Mutations in a minibinder against an XRE-family HTH domain

The target was the XRE-family HTH domain of a DNA-binding transcriptional regulator from Cyclobacteriaceae.

Target sequence: MNSKEQFGNKLTELRKGRNLTQVQLAERSGLDRPYISGIEQGKRNVSLEVIAKLAQALEIEIKTFFEE

Starting binder sequence: MVRIGFGETEGGERFPYMVEFDEEDDTWTIVVQTSDGEIRAFVLRSRKDLRRAQRRIKRELGEEVYEVLQDVFDEALEVFKERERRRREEEESQ

In silico complex, binder last:
């Protein structure tokens, strides 16, 4: 599994753990819903700024994306 | 604390990196984005983790990425050494 797939799977897990839809995460992060869907499907590389926006929207530390 | 920076490879390619320090558990997270857009992350909780990450970064990401991150490695080492010192002092006072 490549890093895009690993990040996307983790994003899905964390979003659902917060009971958020993709639309709600998009609104919180200032990103488009289709963009979030592409990230979760492992189709998009994610910039470091986007990772920071997602962490803030989910109210987590950045390390959470990369921990078990 | 989150810090974003940039480095440069031997080929002149720029790479962004991000460093997070979590004061609650003294955890450092280093995230590097390579020129092909892949993300490499290193979560450091101890001096052992730090040495392992240094070897991997040098071997897999190259000497210049390794050199750019030296200040981060030094900061992390000092944090881990101080935590070890405090833990020893607490054990001796019990």
């Amino acid at each position: 599994m490549n890093s895009k797939e690993q990040f996307g799977n983790k994003l899905t897990e964390l979003r659902k753990g917060r009971n958020l839809t993709q639309v709600q995460l998009a609104e919180r992060s200032g990103l488009d819903r289709p963009y979030i869907s592409g990230i979760e499907q492992g189709k998009r590389n994610v910039s470091l700024e986007v990772i920071a926006k997602l962490a803030q929207a989910l109210e987590i530390e950045i390390k959470t994306f990369f921990e078990e | 604390m989150v810090r974003i920076g940039f480095g440069e490879t031997e080929g002149g390619e720029r790479f962004p990196y991000m460093v997070e320090f979590d004061e609650e558990d003294d955890t450092w997270t280093i995230v590097v984005q390579t020129s092909d857009g892949e993300i490499r992350a290193f979560v450091l909780r101890s001096r052992k983790d730090l040495r392992r990450a240094q070897r991997r970064i040098k071997r897999e990401l190259g000497e210049e990425v390794y050199e750019v991150l030296q200040d981060v490695f030094d900061e992390a080492l000092e944090v881990f050494k101080e935590r070890e010192r405090r833990r020893r002092e607490e054990e001796e006072s019990q």

All structures were computed models, and the binding outcomes were predicted from them rather than measured.

1. D74R, in the binder's second helix, left predicted binding about the same. Neither aspartate nor arginine made lasting contact with the target, which probably explained the tolerance of a charge reversal. The starting design remained the incumbent.

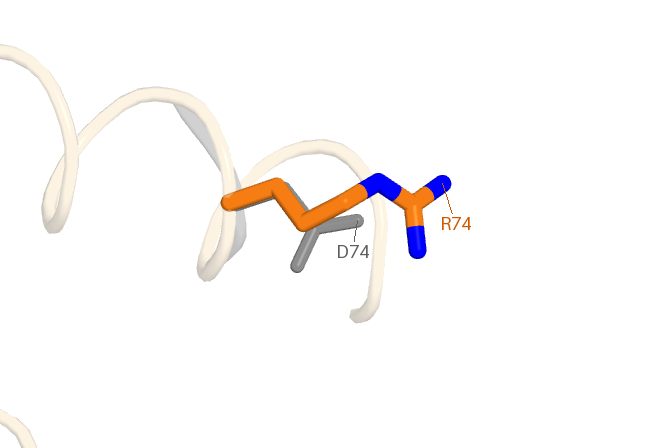
D74R is shown with the old side chain gray and the new one orange; target residues, blue in close-ups, are too distant to appear. The close-ups each come from a single predicted structure, whose polar contacts are dashed; the discussion ignores those that don't recur across predictions.

2. V2I, in a loop at the binder's N-terminus, was not expected to alter affinity appreciably. Both side chains rested against target Ile62, and the extra carbon found no new partner. Val2 was retained.

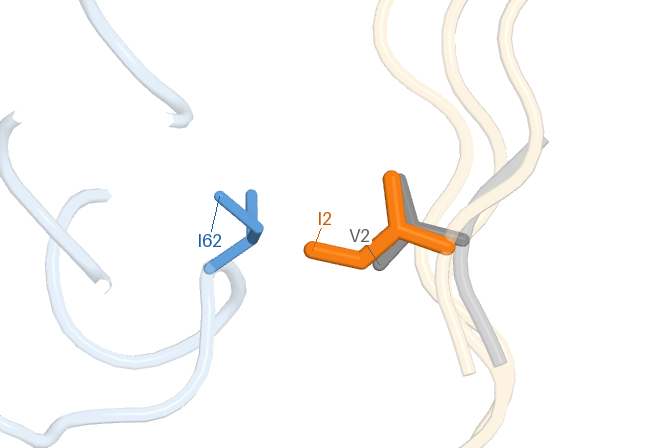
V2I is shown with target Ile62.

3. E38Q and A41P, in the binder's fourth strand, together had little effect on predicted stability. Binder Glu38 had hydrogen-bonded to target Ser3, whereas glutamine only grazed Ser3 and Asn45. Proline preserved alanine's contact with target Phe66. The incumbent stood.

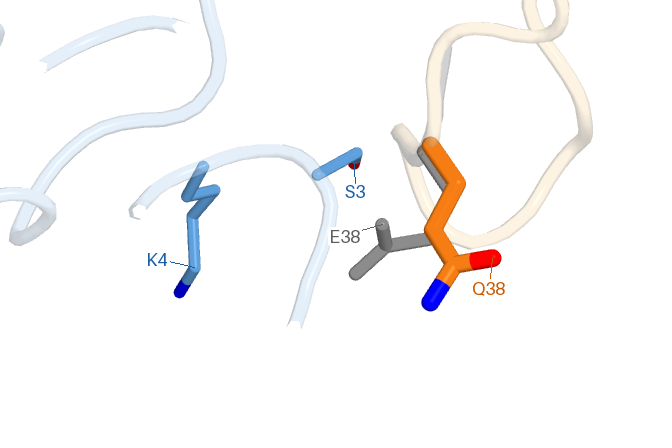
E38Q is shown with target Ser3 and Lys4.

4. With E20R in its second strand, the binder was predicted to bind more weakly. Its Glu20 had touched target Glu61 and Ile62 and hydrogen-bonded to the backbone of Ile62 and Lys63. Arginine might have relieved repulsion from Glu61, but the complex could not be modelled reliably. Its bulky guanidinium group perhaps fitted poorly, and the mutation was dropped.

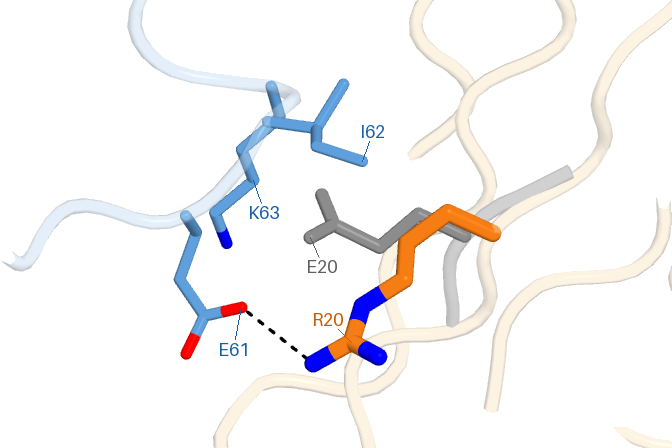
E20R is shown with target Glu61, Ile62 and Lys63.

5. I39L and A41P in the fourth strand, with R83K in the second helix, were predicted to stabilize the complex. Binder Leu39 kept isoleucine's contact with target Phe66, reached Ile51 and formed a backbone hydrogen bond to Ser3. Binder Pro41 stayed against target Phe66, while position 83 remained outside the interface. Elsewhere, binder Ile4 met target Glu49 and binder Glu38 bonded to the target's Ser3 backbone, although binder Val2 lost target Ile62 and binder Arg45 approached the like-charged target Lys63. Leucine may have suited the hydrophobic patch better, but its contribution was not isolated. All three mutations were carried forward.

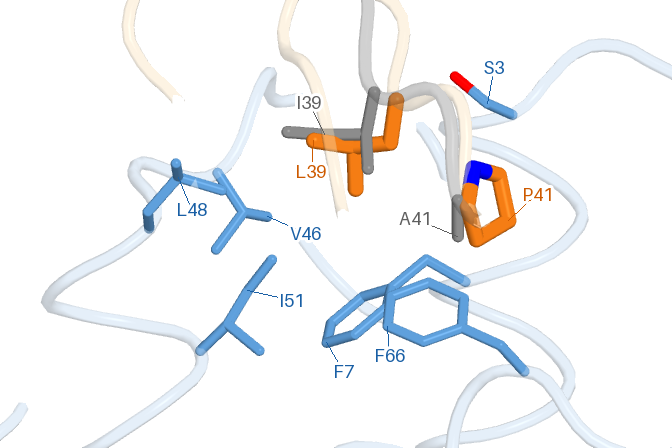
I39L and A41P are shown with target Ser3, Phe7, Val46, Leu48, Ile51 and Phe66.

6. T27Q and P41S, in the third and fourth strands, were expected to reduce affinity greatly. Binder Thr27 had lain against target Lys63, and binder Pro41 against target Phe66; the variant had no dependable binding mode. A polar serine beside the aromatic ring or a longer side chain at 27 could have been responsible. Neither was kept.

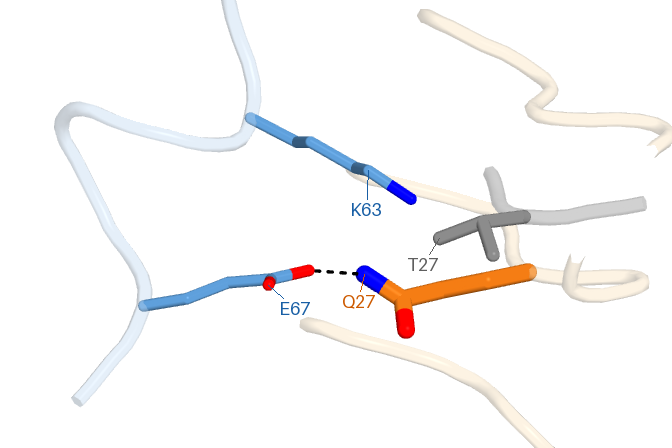
T27Q is shown with target Lys63 and Glu67.

7. The second-strand mutation M18L gave a design predicted to bind more tightly. Methionine had contacted target Leu48, Ile51 and Ile62. Leucine gave up Ile51, while binder Val2 regained target Ile62. The branched, less flexible side chain may have fitted this aliphatic surface at a lower entropic cost. This design became the incumbent.

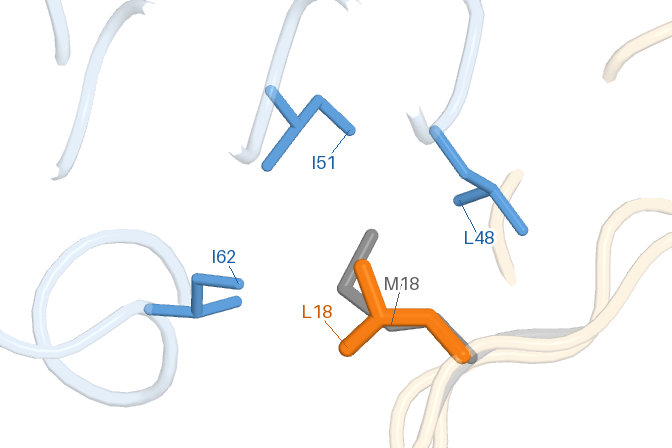
M18L is shown with target Leu48, Ile51 and Ile62.

8. P16D in the second strand and K58R in the first helix were together expected to enhance affinity. Aspartate only brushed target Leu48, against which proline had rested, and binder Ile4 also lost contact with Leu48. Position 58 had no stable target partner before or after. The contacts did not explain the gain, but both mutations were retained.

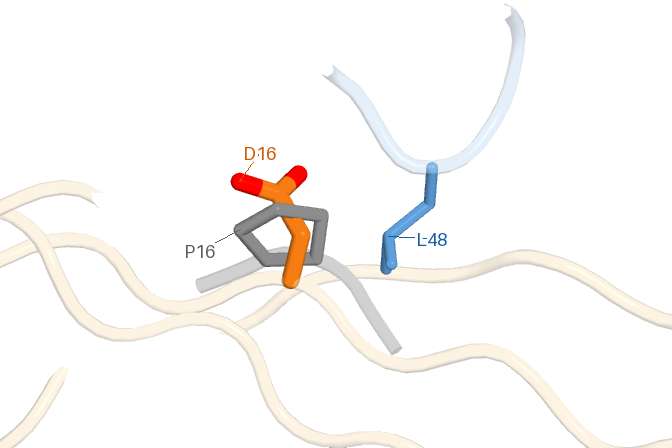
P16D is shown with target Leu48.

9. Predicted affinity hardly moved with E38Q in the fourth strand plus Q70L and D74R in the second helix. Binder Gln38 kept the hydrogen bond to the backbone of target Ser3, but glutamate's bond to the serine side chain gave way to simple contact. The helix positions stayed clear of the target. None was adopted.

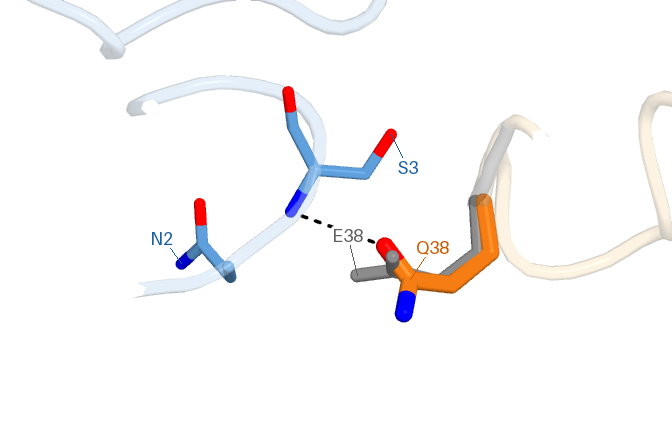
E38Q is shown with target Asn2 and Ser3.

10. V2I, repeated on the current incumbent, again made no appreciable difference to predicted binding. Either loop residue touched target Ile62, suggesting that valine already supplied enough hydrophobic surface, and it stayed.

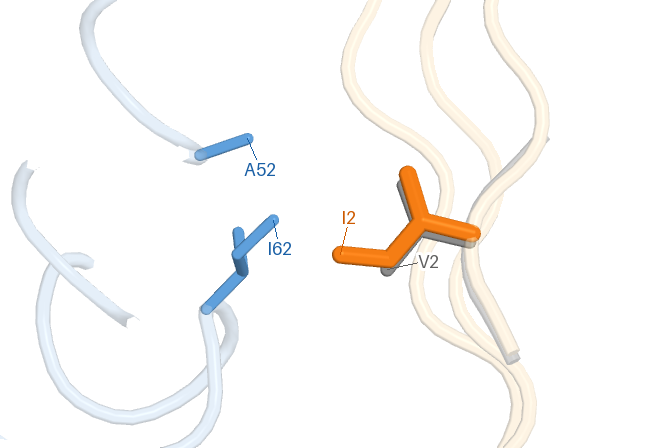
V2I is shown with target Ala52 and Ile62.

11. R56Y and E60V, in the binder's first helix, were predicted to stabilize the complex. Neither position engaged the target persistently in either design, and the only added contact was between binder Glu38 and target Ser3. An indirect effect on the binder's fold was possible, though the contacts offered little explanation. Both mutations entered the incumbent.

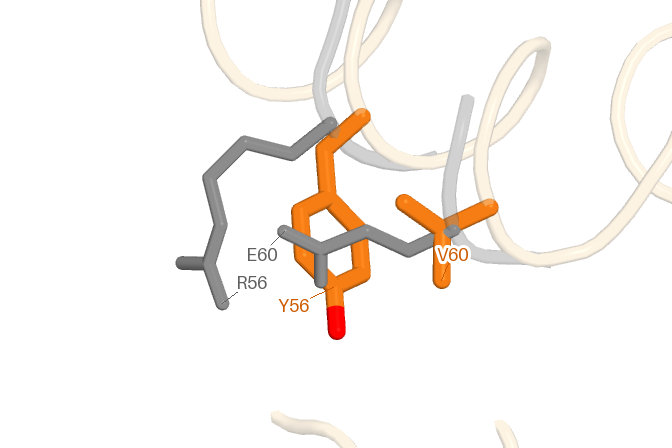
R56Y and E60V are shown, with no target residue near enough to draw.

12. With E20K in the second strand, the binder was predicted to bind much more tightly. Lysine gave up glutamate's hydrogen bonds to the backbone of target Ile62 and Lys63, but formed a salt bridge with target Glu61. Turning repulsion into attraction plausibly drove the gain. Charge alone seemed insufficient, however, since arginine had fared poorly in trial 4; side-chain shape or the intervening mutations may have mattered. Lys20 was carried forward.

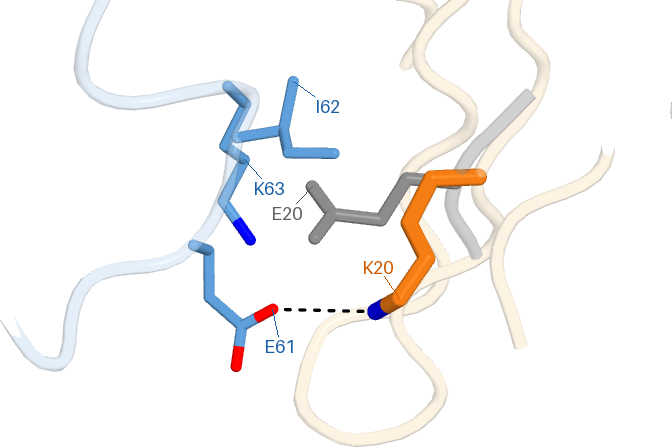
E20K is shown with target Glu61, Ile62 and Lys63.

13. D16N, also in the second strand, left expected affinity essentially unchanged. Asparagine, like aspartate, only skimmed target Leu48, so the negative charge appeared unimportant. The incumbent kept Asp16.

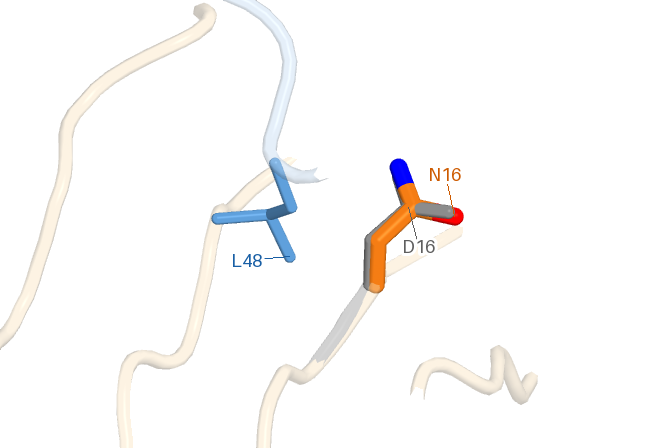
D16N is shown with target Leu48.

14. E38N, in the fourth strand, was predicted to destabilize the complex. Glutamate had hydrogen-bonded to both the backbone and side chain of target Ser3, which asparagine scarcely reached. Because glutamine had been tolerated in combinations, length probably mattered more than charge. The mutation was discarded.

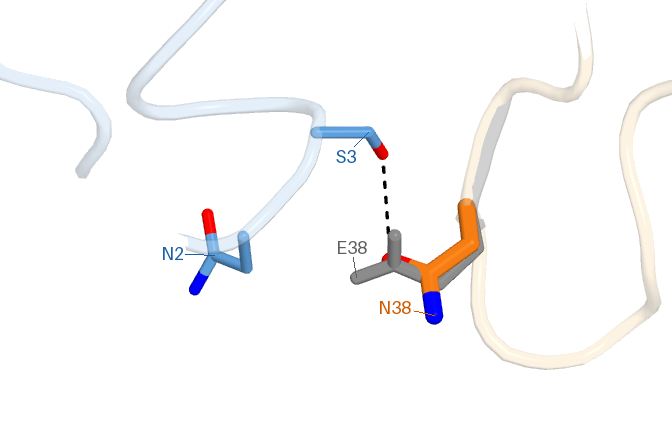
E38N is shown with target Asn2 and Ser3.

15. A large reduction in affinity was expected from D25W in a loop, V31I in the third strand and V43F in the fourth. Target Lys63 lost its salt bridges to binder Asp25 and Asp22, and the tryptophan found no lasting partner. Binder Asp22 also left target Glu61, and binder Val2 left target Ile62. Binder Ile31 preserved contact with target Leu48 and Phe66, while binder Phe43 stayed against target Lys63 and, along with binder Leu39, gained target Phe66. The added hydrophobic contact apparently could not offset the lost charge pairing, though crowding was also possible. All three were rejected.

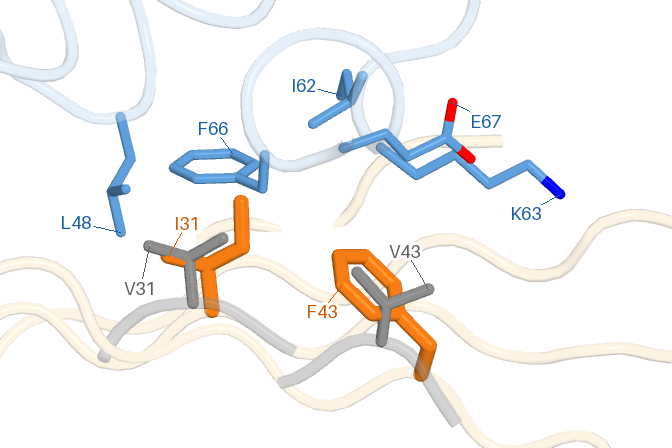
V31I and V43F are shown with target Leu48, Ile62, Lys63, Phe66 and Glu67.

16. The variant carrying Q33Y and G37N, in the third and fourth strands, was predicted to bind more weakly. Tyrosine still touched target Leu48 but lacked glutamine's hydrogen bond to the backbone of target Val46. Asparagine settled against target Asn45, where glycine had only grazed Asn45 and Ser3. Losing either the hydrogen bond or glycine's backbone freedom could have been costly. The incumbent was unchanged.

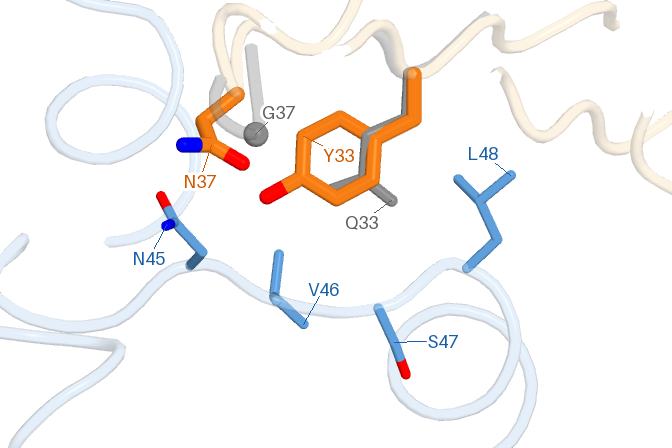
Q33Y and G37N are shown with target Asn45, Val46, Ser47 and Leu48.

17. K20L and L39K, in the second and fourth strands, were predicted to destabilize the complex severely. No trustworthy arrangement of the chains emerged. The pair removed the charge facing target Glu61 and put one where leucine had met target Phe7 and Ile51. Either mismatch might have sufficed, and both mutations were dropped.

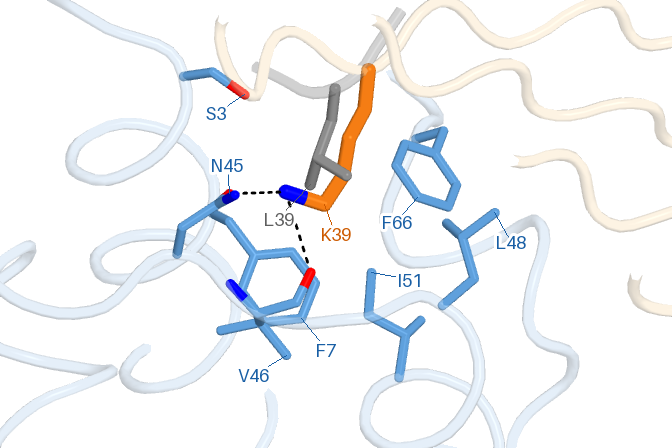
L39K is shown with target Ser3, Phe7, Asn45, Val46, Leu48, Ile51 and Phe66.

18. P41K, in the fourth strand, was expected to reduce affinity sharply. Proline had sat against target Phe66, whereas the lysine variant could not be placed with confidence. A long, charged side chain probably did not suit an aromatic site that had accepted alanine and proline. Pro41 was retained.

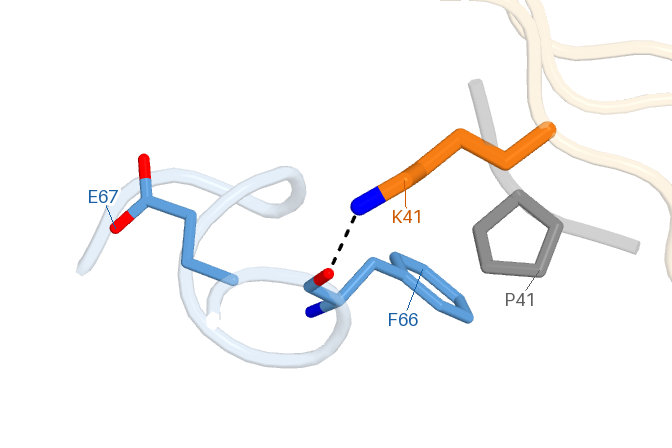
P41K is shown with target Phe66 and Glu67.

The best design came from trial 12 and carried P16D, M18L, E20K, I39L, A41P, R56Y, K58R, E60V and R83K. It was predicted to bind far more tightly than the starting design, through a confidently modelled interface.

Final binder sequence: MVRIGFGETEGGERFDYLVKFDEEDDTWTIVVQTSDGELRPFVLRSRKDLRRAQRYIRRVLGEEVYEVLQDVFDEALEVFKEKERRRREEEESQ

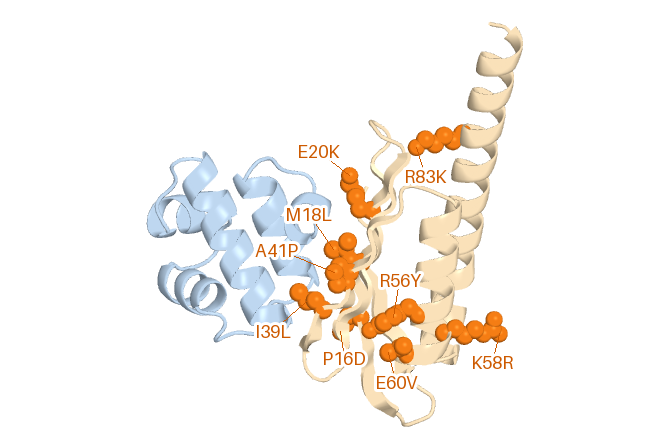
The final complex is shown with the target pale blue, the binder pale orange and the mutated side chains as orange spheres.

Overall, the predictions favored a binder sheet with a hydrophobic center: Leu18 against target Leu48 and Ile62, Val31 against target Leu48 and Phe66, Leu39 against target Phe7 and Ile51, and a compact nonpolar residue at 41 against target Phe66. Around it, they favored complementary charges, with binder Lys20 facing target Glu61, binder Asp22 and Asp25 facing target Lys63, and binder Arg45, which was never varied, facing target Glu67. The preferred hydrogen-bonding residues were binder Gln33, for the backbone of target Val46, and a glutamate or glutamine at 38, long enough to reach target Ser3.

The predictions argued against lysine at binder position 41, asparagine at 38 and, at least in the starting design, arginine at 20. More tentatively, because these came in combinations, they disfavored a charge at 39, serine at 41, and bulky replacements that cost the salt bridges to target Lys63 or the hydrogen bond to target Val46.